The target is the PAS domain of human Period circadian protein homolog 2: YEAPRIPPEKRIFTTTHTPNCLFQDVDERAVPLLGYLPQDLIETPVLVQLHPSDRPLMLAIHKKILQ

The starting design is an 85-residue minibinder: MSILAIRALILLFLQDLAPEAEKYRITVEIDENGRQTYNVTVINPPPGVSKRRTRRIFRRLARVIGMNIFVIFEGAEDDDDDDDQ

The two are predicted to dock like this:
């Protein structure tokens, strides 16, 4: 086994979003992590990409922290 | 909790804290151990945004999810004071 010696920039990806939570720009390096092609995400709501099993936990955390 | 879910959660907080910014930029860095760092940039926030409250909220979020979250405000001329209080 040979550990990767390349800097972790390969594991860096950036997304840009409008204030309405729409994807505006998606780094193509994010495709494997997001499970969608960038063109399929552009101008879509971020909440649509949530797995249903994550949604209750996210909402609970959101309410807890804003208290 | 997935990277998609965490990014969506960050955006939900940004809509509460800085709803009229020009845009949000989220950069995810994953180190060799799988530890995730989220660099959140709020671009051109309106003057009414509390940078101190925003950083405090994201510091609490980082503690809850066990990951690093850094908040950057870009384009705001009156943000030259640190968020220390």
């Amino acid at each position: 086994y040979e550990a990767p010696r390349i800097p972790p920039e390969k594991r860096i990806f950036t997304t840009t979003h409008t204030p309405n939570c729409l994807f505006q720009d998606v780094d193509e390096r994010a495709v494997p992590l997001l499970g969608y092609l960038p063109q399929d995400l552009i101008e879509t709501p971020v909440l649509v990409q949530l797995h249903p099993s994550d949604r209750p936990l996210m909402l609970a955390i959101h309410k807890k922290i804003l208290q | 909790m997935s990277i998609l879910a965490i990014r969506a959660l960050i955006l939900l907080f940004l809509q509460d804290l800085a709803p009229e910014a020009e845009k949000y930029r989220i950069t995810v860095e994953i180190d060799e151990n799988g530890r995730q760092t989220y660099n959140v940039t709020v671009i051109n926030p309106p003057p009414g945004v509390s940078k101190r409250r925003t950083r405090r909220i994201f510091r609490r979020l980082a503690r809850v999810i066990g990951m690093n979250i850094f908040v950057i405000f870009e384009g705001a001329e009156d943000d030259d004071d640190d968020d220390d209080q």

The site on the target combines a β-strand, running from R11 to T18, with a neighboring helical surface that carries nonpolar residues such as L34, V46, M58 and I65. Every structure and outcome described here is computed rather than measured.

## Mutant 1

M1W/K23M/I26A leaves predicted binding about the same. The changes enlarge the binder's first residue and remove a charge and a branched side chain from its first strand. Neither design can be placed reliably on the target, so the starting design remains the running best.

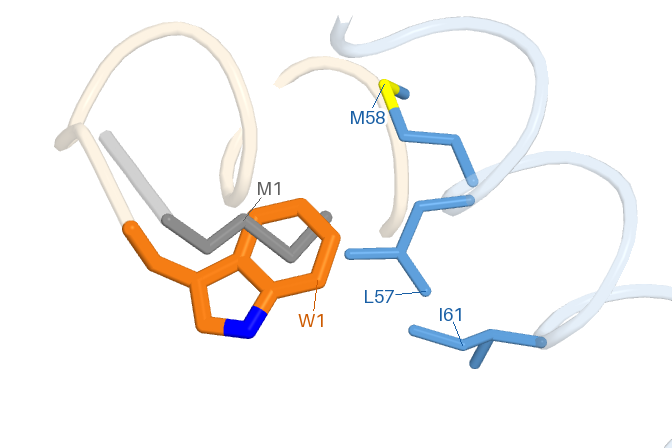
M1W is shown with the old side chain in gray, the new one in orange, and target L57, M58 and I61 in blue. These views use one predicted model apiece and draw its polar contacts as dashes; the text counts only contacts that most of the models share.

## Mutant 2

E29Y/I57Y/R60F gives a predicted loss. Aromatic rings enter the binder's first strand and second helix, in part replacing charged side chains. With the binding geometry still uncertain, no contact can explain the decline.

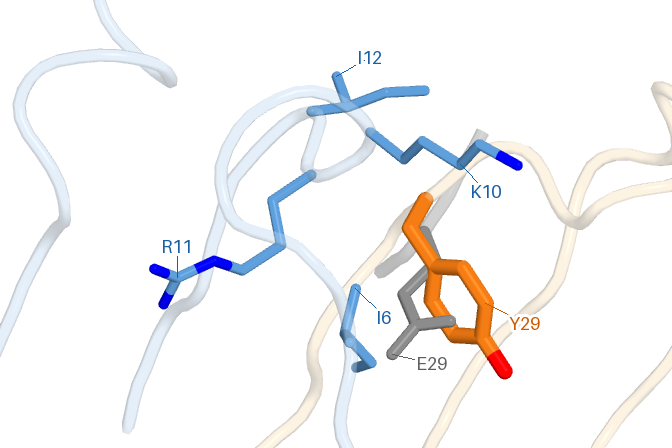
E29Y is shown with target I6, K10, R11 and I12.

## Mutant 3

I3M/L9V/Y24M makes no clear difference to predicted binding. Exchanging nonpolar residues in the first helix and replacing a strand tyrosine with flexible methionine still yields no dependable placement, and the changes are dropped.

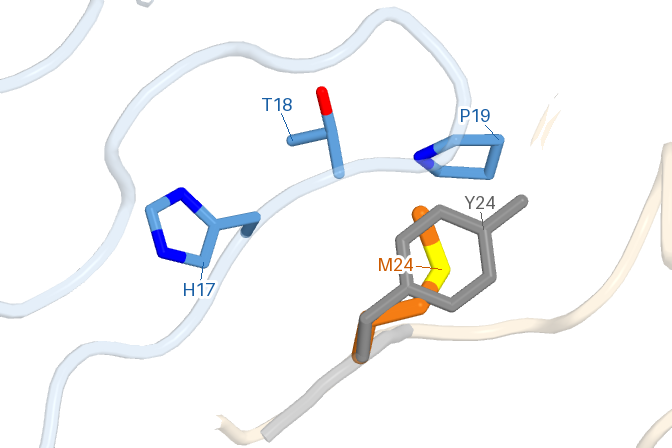
Y24M is shown beside target H17, T18 and P19.

## Mutant 4

R7I/P19A/R25E produces a large predicted gain and becomes the running best. The binder now has a defined position, with its first helix against the target's nonpolar surface and its first strand paired with the target's strand.

Binder I7 rests against target F13, binder E25 lies against target T14, and binder A19, in a loop, makes no lasting contact. Isoleucine plausibly suits the aromatic patch better than arginine, whose charge is costly to bury, while alanine may free a backbone that proline constrains. Because the changes arrive together, none can take the credit alone.

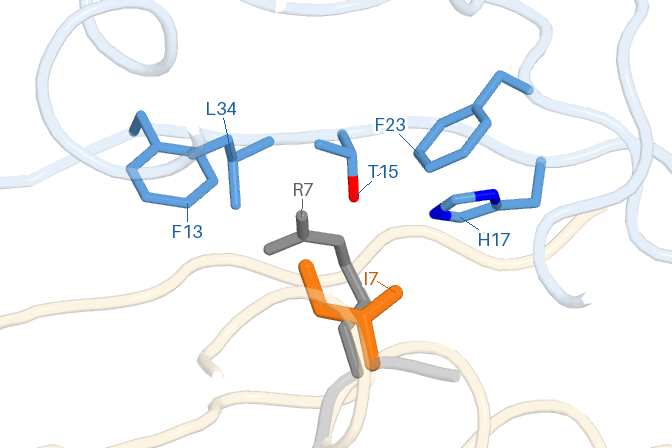
R7I is shown among target F13, T15, H17, F23 and L34.

## Mutant 5

I3Y/Q15Y/Y24W is expected to bind about as well as mutant 4, which stays the running best. Binder position 3 shifts from target L34 to L33. Binder Y15 still touches target C21 but lacks glutamine's hydrogen bond to the backbone of target P19. Binder W24 preserves the backbone pairing with target H17, so the larger rings seem to be accommodated without net benefit.

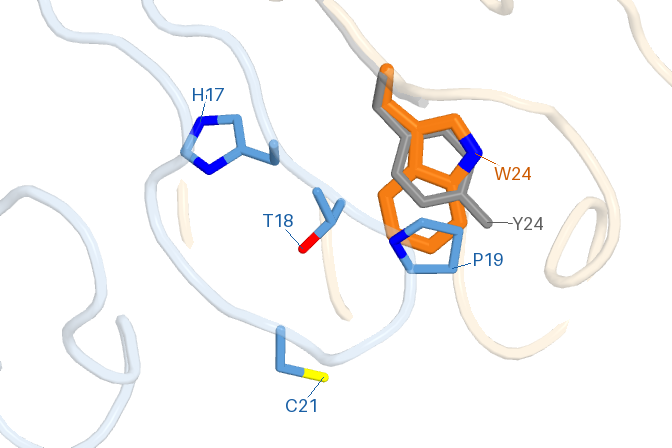
Y24W is shown with target H17, T18, P19 and C21.

## Mutant 6

With L4F/L11I/V64F, predicted binding holds level. Binder F4 keeps leucine's contacts with target F23, Y36 and Q49 and adds L34 and L50. Binder F64 extends from target I65 to I61 and K64, whereas binder I11 loses target V46. Broader contact does not necessarily improve a design, and these changes are set aside.

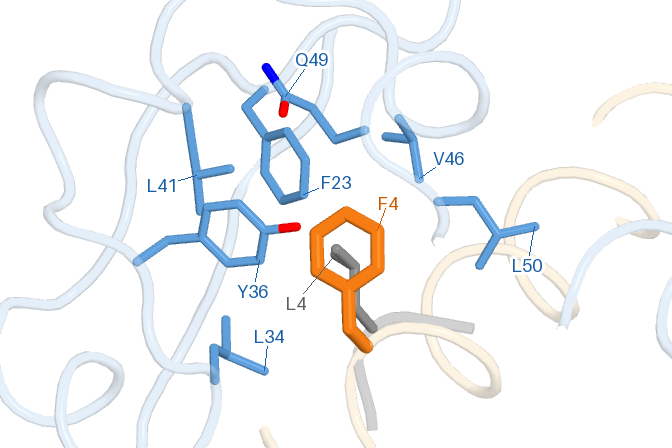
L4F is shown among target F23, L34, Y36, Q49 and L50.

## Mutant 7

F13Y/A21V/V28Y is predicted to be neutral and is not kept. Binder Y13 gains a hydrogen bond to target H62 but loses target L66, while binder L9, L12 and D16 all lose their interactions with that histidine. The new bond may simply replace existing contacts. Binder Y28 keeps its strand pairing and reaches target L33, and binder V21, like alanine, only grazes target P19.

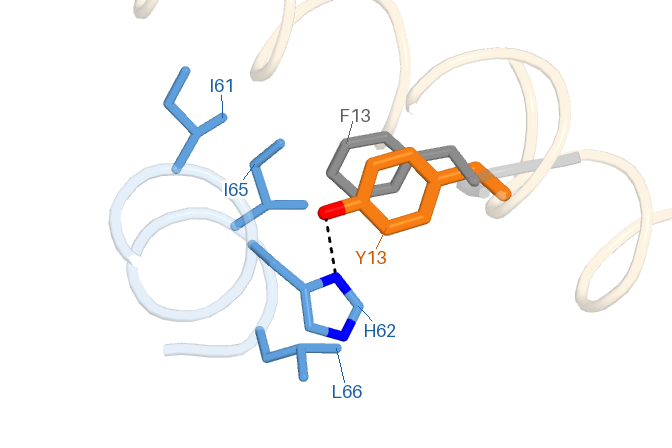
Binder F13Y is shown with target I61, H62, I65 and L66.

## Mutant 8

F13L/K23S/V64E is expected to be a slightly stronger binder and becomes the running best. Binder L13 covers target H62, I65 and L66 as phenylalanine does, suggesting that a ring is unnecessary here. Binder S23 gives up target T16 and only brushes H17 and Q24. Binder E64 leaves target I65 for I61 and K64, forming a salt bridge with the lysine. Charge complementarity may help, although its contribution is not isolated.

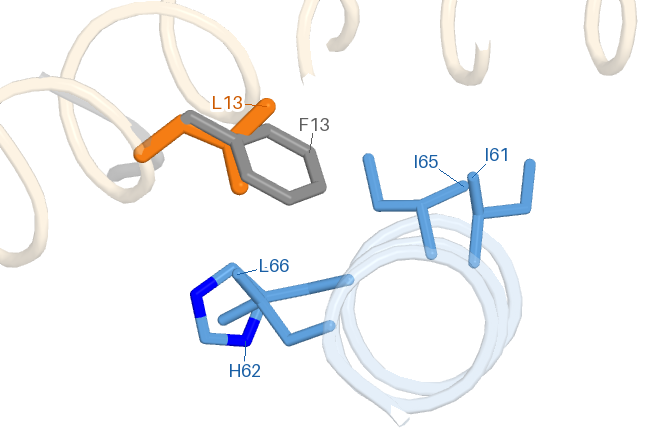
Binder F13L is shown with target I61, H62, I65 and L66.

## Mutant 9

R35K/N39I/D80E brings neither a predicted gain nor a loss against mutant 8. None of these binder positions engages the target consistently, before or after, which fits the flat result. Elsewhere, binder L4 and I7 lose contact with target Y36 and F13, respectively, at no evident cost.

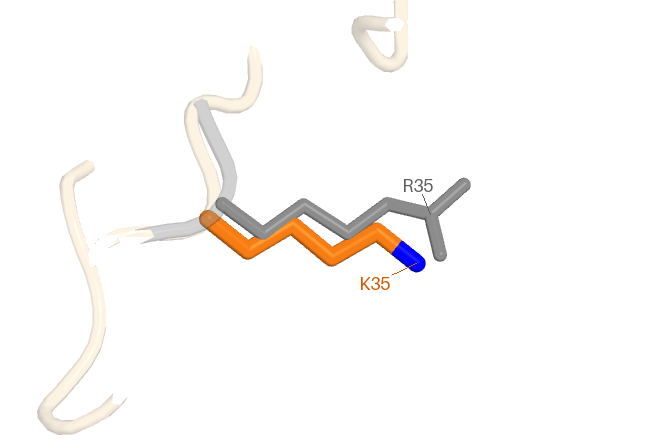
R35K is shown with no target residue close enough to draw.

## Mutant 10

Predicted binding is essentially unchanged by I30L/R35K/N39V, so mutant 8 remains the running best. Binder L30 retains the backbone hydrogen bond to target R11 and the contact with target L33, although it no longer leans against R11. Pairing through the main chain can plausibly tolerate such a conservative change. Binder positions 35 and 39 stay out of the interface.

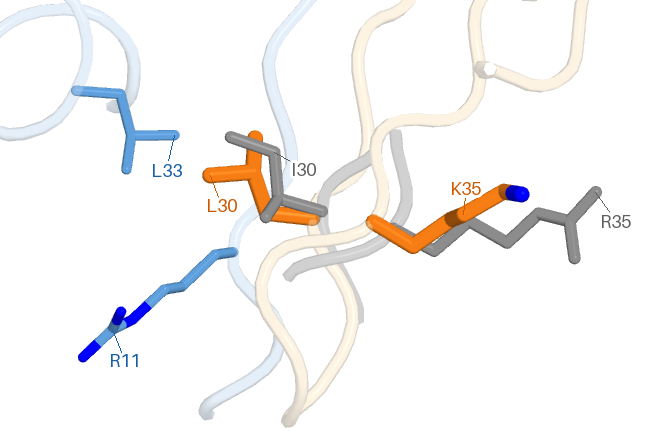
I30L and R35K are shown with target R11 and L33.

## Mutant 11

S23K/E25R/E64D yields a slight predicted gain and is carried forward as the running best. Binder K23 and R25 restore the starting residues. The lysine, like serine, only skims target H17 and Q24, but the long arginine spans target T14 and T16, where glutamate meets only T14.

The shorter binder D64 loses the salt bridge to target K64 and scarcely reaches target I65, so that bridge appears dispensable. The return of binder R25 also suggests that the large predicted gain in mutant 4 owes more to R7I, P19A or both.

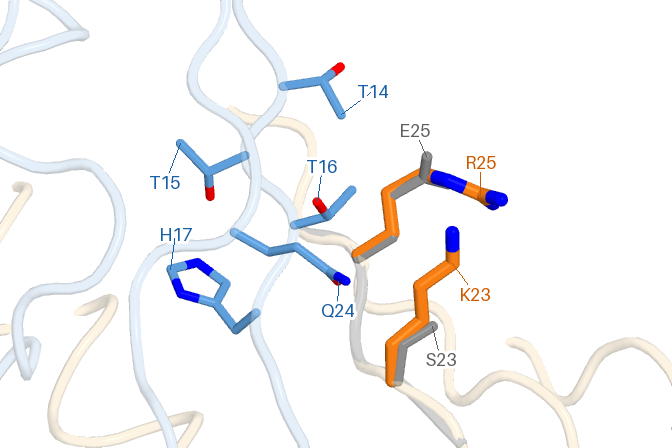
E25R and S23K are shown with target T14, T15, T16, H17 and Q24.

## Mutant 12

Q15K/K23S/R60K is expected to match the running best and is not adopted. The new lysines lose the hydrogen bonds from binder Q15 and R60 to the backbones of target P19 and I65, and binder S23 remains peripheral. A new backbone hydrogen bond between binder E32 and target E9 may partly compensate.

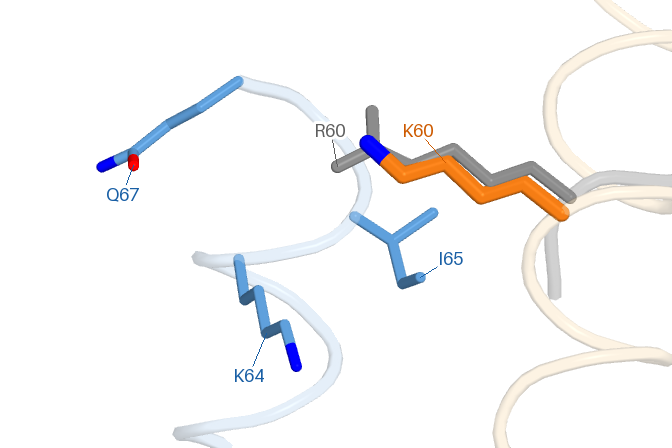
R60K is shown beside target K64, I65 and Q67.

## Mutant 13

A19P/I65V/M67V is expected to be a weaker binder and is discarded. The restored binder P19 only brushes the target's own P19, and binder positions 65 and 67 have no persistent contact in either design. Elsewhere, binder S2 and A5 lose their hold on target D54, although new hydrogen bonds appear too. An indirect effect of proline on the loop would agree with mutant 4, but the valines could also disturb the binder's fold.

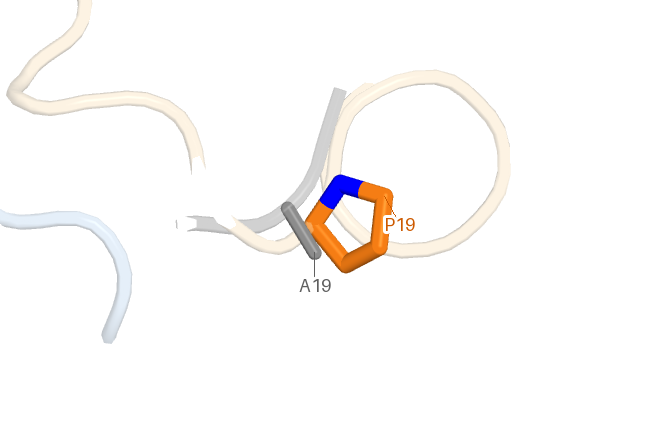
Binder A19P is shown with no target residue near enough to draw.

## Mutant 14

N39T/D64V/E74L results in a slight predicted loss. Binder V64 sits more fully against target I65 than aspartate does, while binder positions 39 and 74 remain outside the interface. Removing negative charge near target K64 may matter, as may the loss of the salt bridge between binder E29 and target K10. The contacts do not settle the cause.

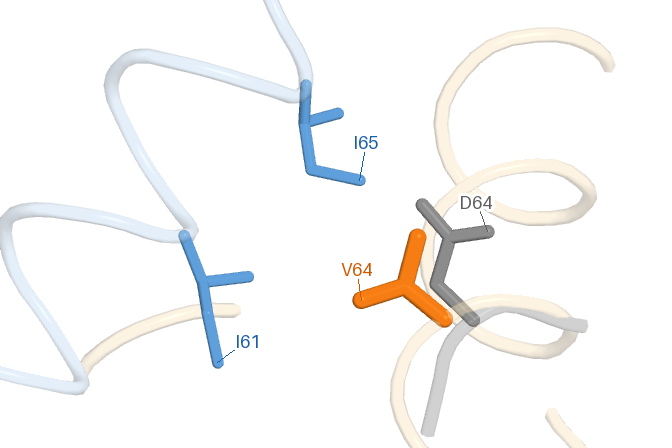
D64V is shown with target I61 and I65.

## Mutant 15

For Q15K/K23S/I43N, predicted binding stays close to that of mutant 11, still the running best. Binder K15 touches target C21 without glutamine's hydrogen bond to target P19, again suggesting that this bond is optional. Binder S23 makes only glancing contacts, and binder position 43 makes no stable contact as either residue.

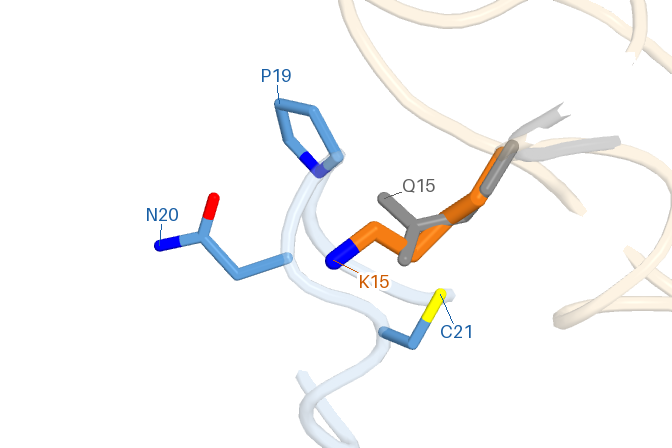
Q15K is shown beside target P19, N20 and C21.

## Mutant 16

L11M/E29M/I57M has little effect on predicted binding and is left behind. Binder M11 keeps target H17 and C21 but loses V46. Binder M29 still lies on target I12 but cannot form glutamate's salt bridge with target K10. Binder M57 meets target I65 more closely than isoleucine does, perhaps offsetting these losses.

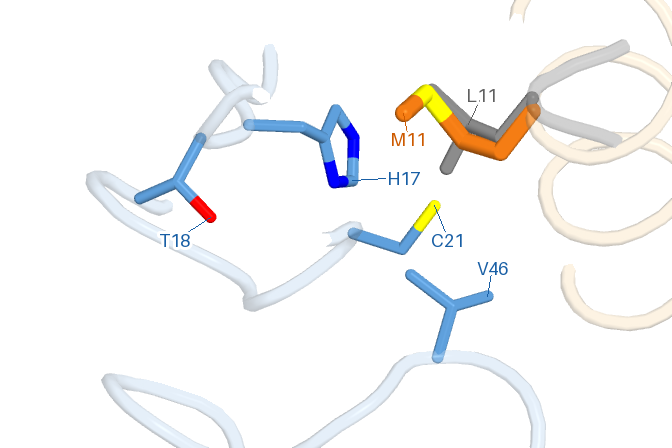
L11M is shown with target H17, T18, C21 and V46.

## Mutant 17

M1K/K23Q/V28W leads to a predicted loss. Binder Q23 gains a hydrogen bond to target Q24, and binder W28 adds target R11 and L33 while staying paired with target F13. However, binder K1 loses methionine's contact with target M58, binder S2 loses its hydrogen bond to target D54, and binder L12 parts from target L47 and M58. A charge on this nonpolar patch or the bulk of tryptophan may displace the first helix, outweighing the new strand contacts.

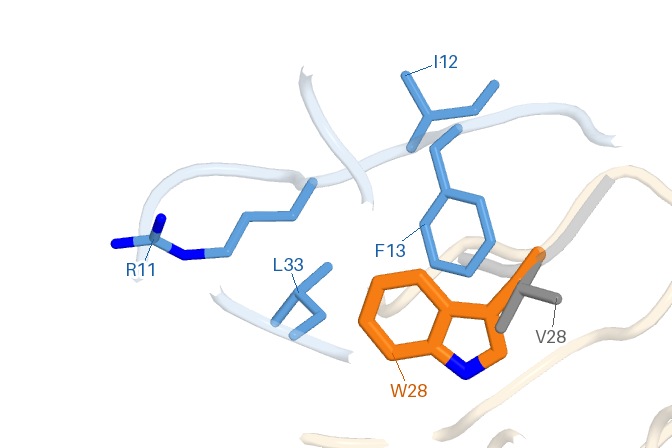
V28W is shown with target R11, I12, F13 and L33.

## The resulting design

The best design overall is mutant 11: MSILAIIALILLLLQDLAAEAEKYRITVEIDENGRQTYNVTVINPPPGVSKRRTRRIFRRLARDIGMNIFVIFEGAEDDDDDDDQ

It differs from the start by R7I/F13L/P19A/V64D and is expected to be a far stronger binder, although confidence in the modelled interface is only moderate.

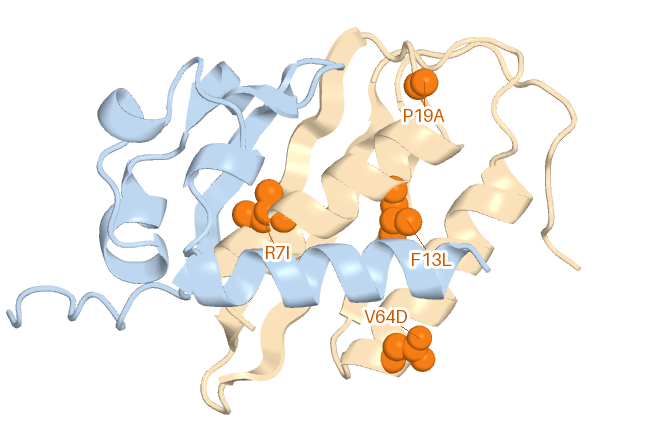
The final complex shows the target in pale blue and the binder in pale orange, with side chains that differ from the start as orange spheres.

The predictions favor a first helix with a continuous nonpolar face. Binder I3 and I7 meet target F13, binder L4, A8 and L11 cover the region around target F23, V46 and L50, and binder L9, L12 and L13 gather around target H62. Aliphatic side chains appear sufficient. At the margins, binder M1 lies against target M58, binder S2 and D16 form hydrogen bonds to target D54 and H62, and binder R60 and L61 bring the second helix against target I65.

They also favor a strand in which binder Y24, I26, V28 and I30 pair through their backbones with target H17, T15, F13 and R11. This pairing tolerates several nonpolar or aromatic replacements. Alanine at binder position 19 and, more tentatively, an acidic residue at 64 accompany the better designs, whereas individual polar contacts at the rim seem replaceable.

The features to avoid, all inferred from changes made in groups, are charge at binder positions 1 and 7, proline at 19, and tryptophan at 28. Above all, the predictions favor keeping the helix seated and the strand paired over enlarging side chains to collect more contacts.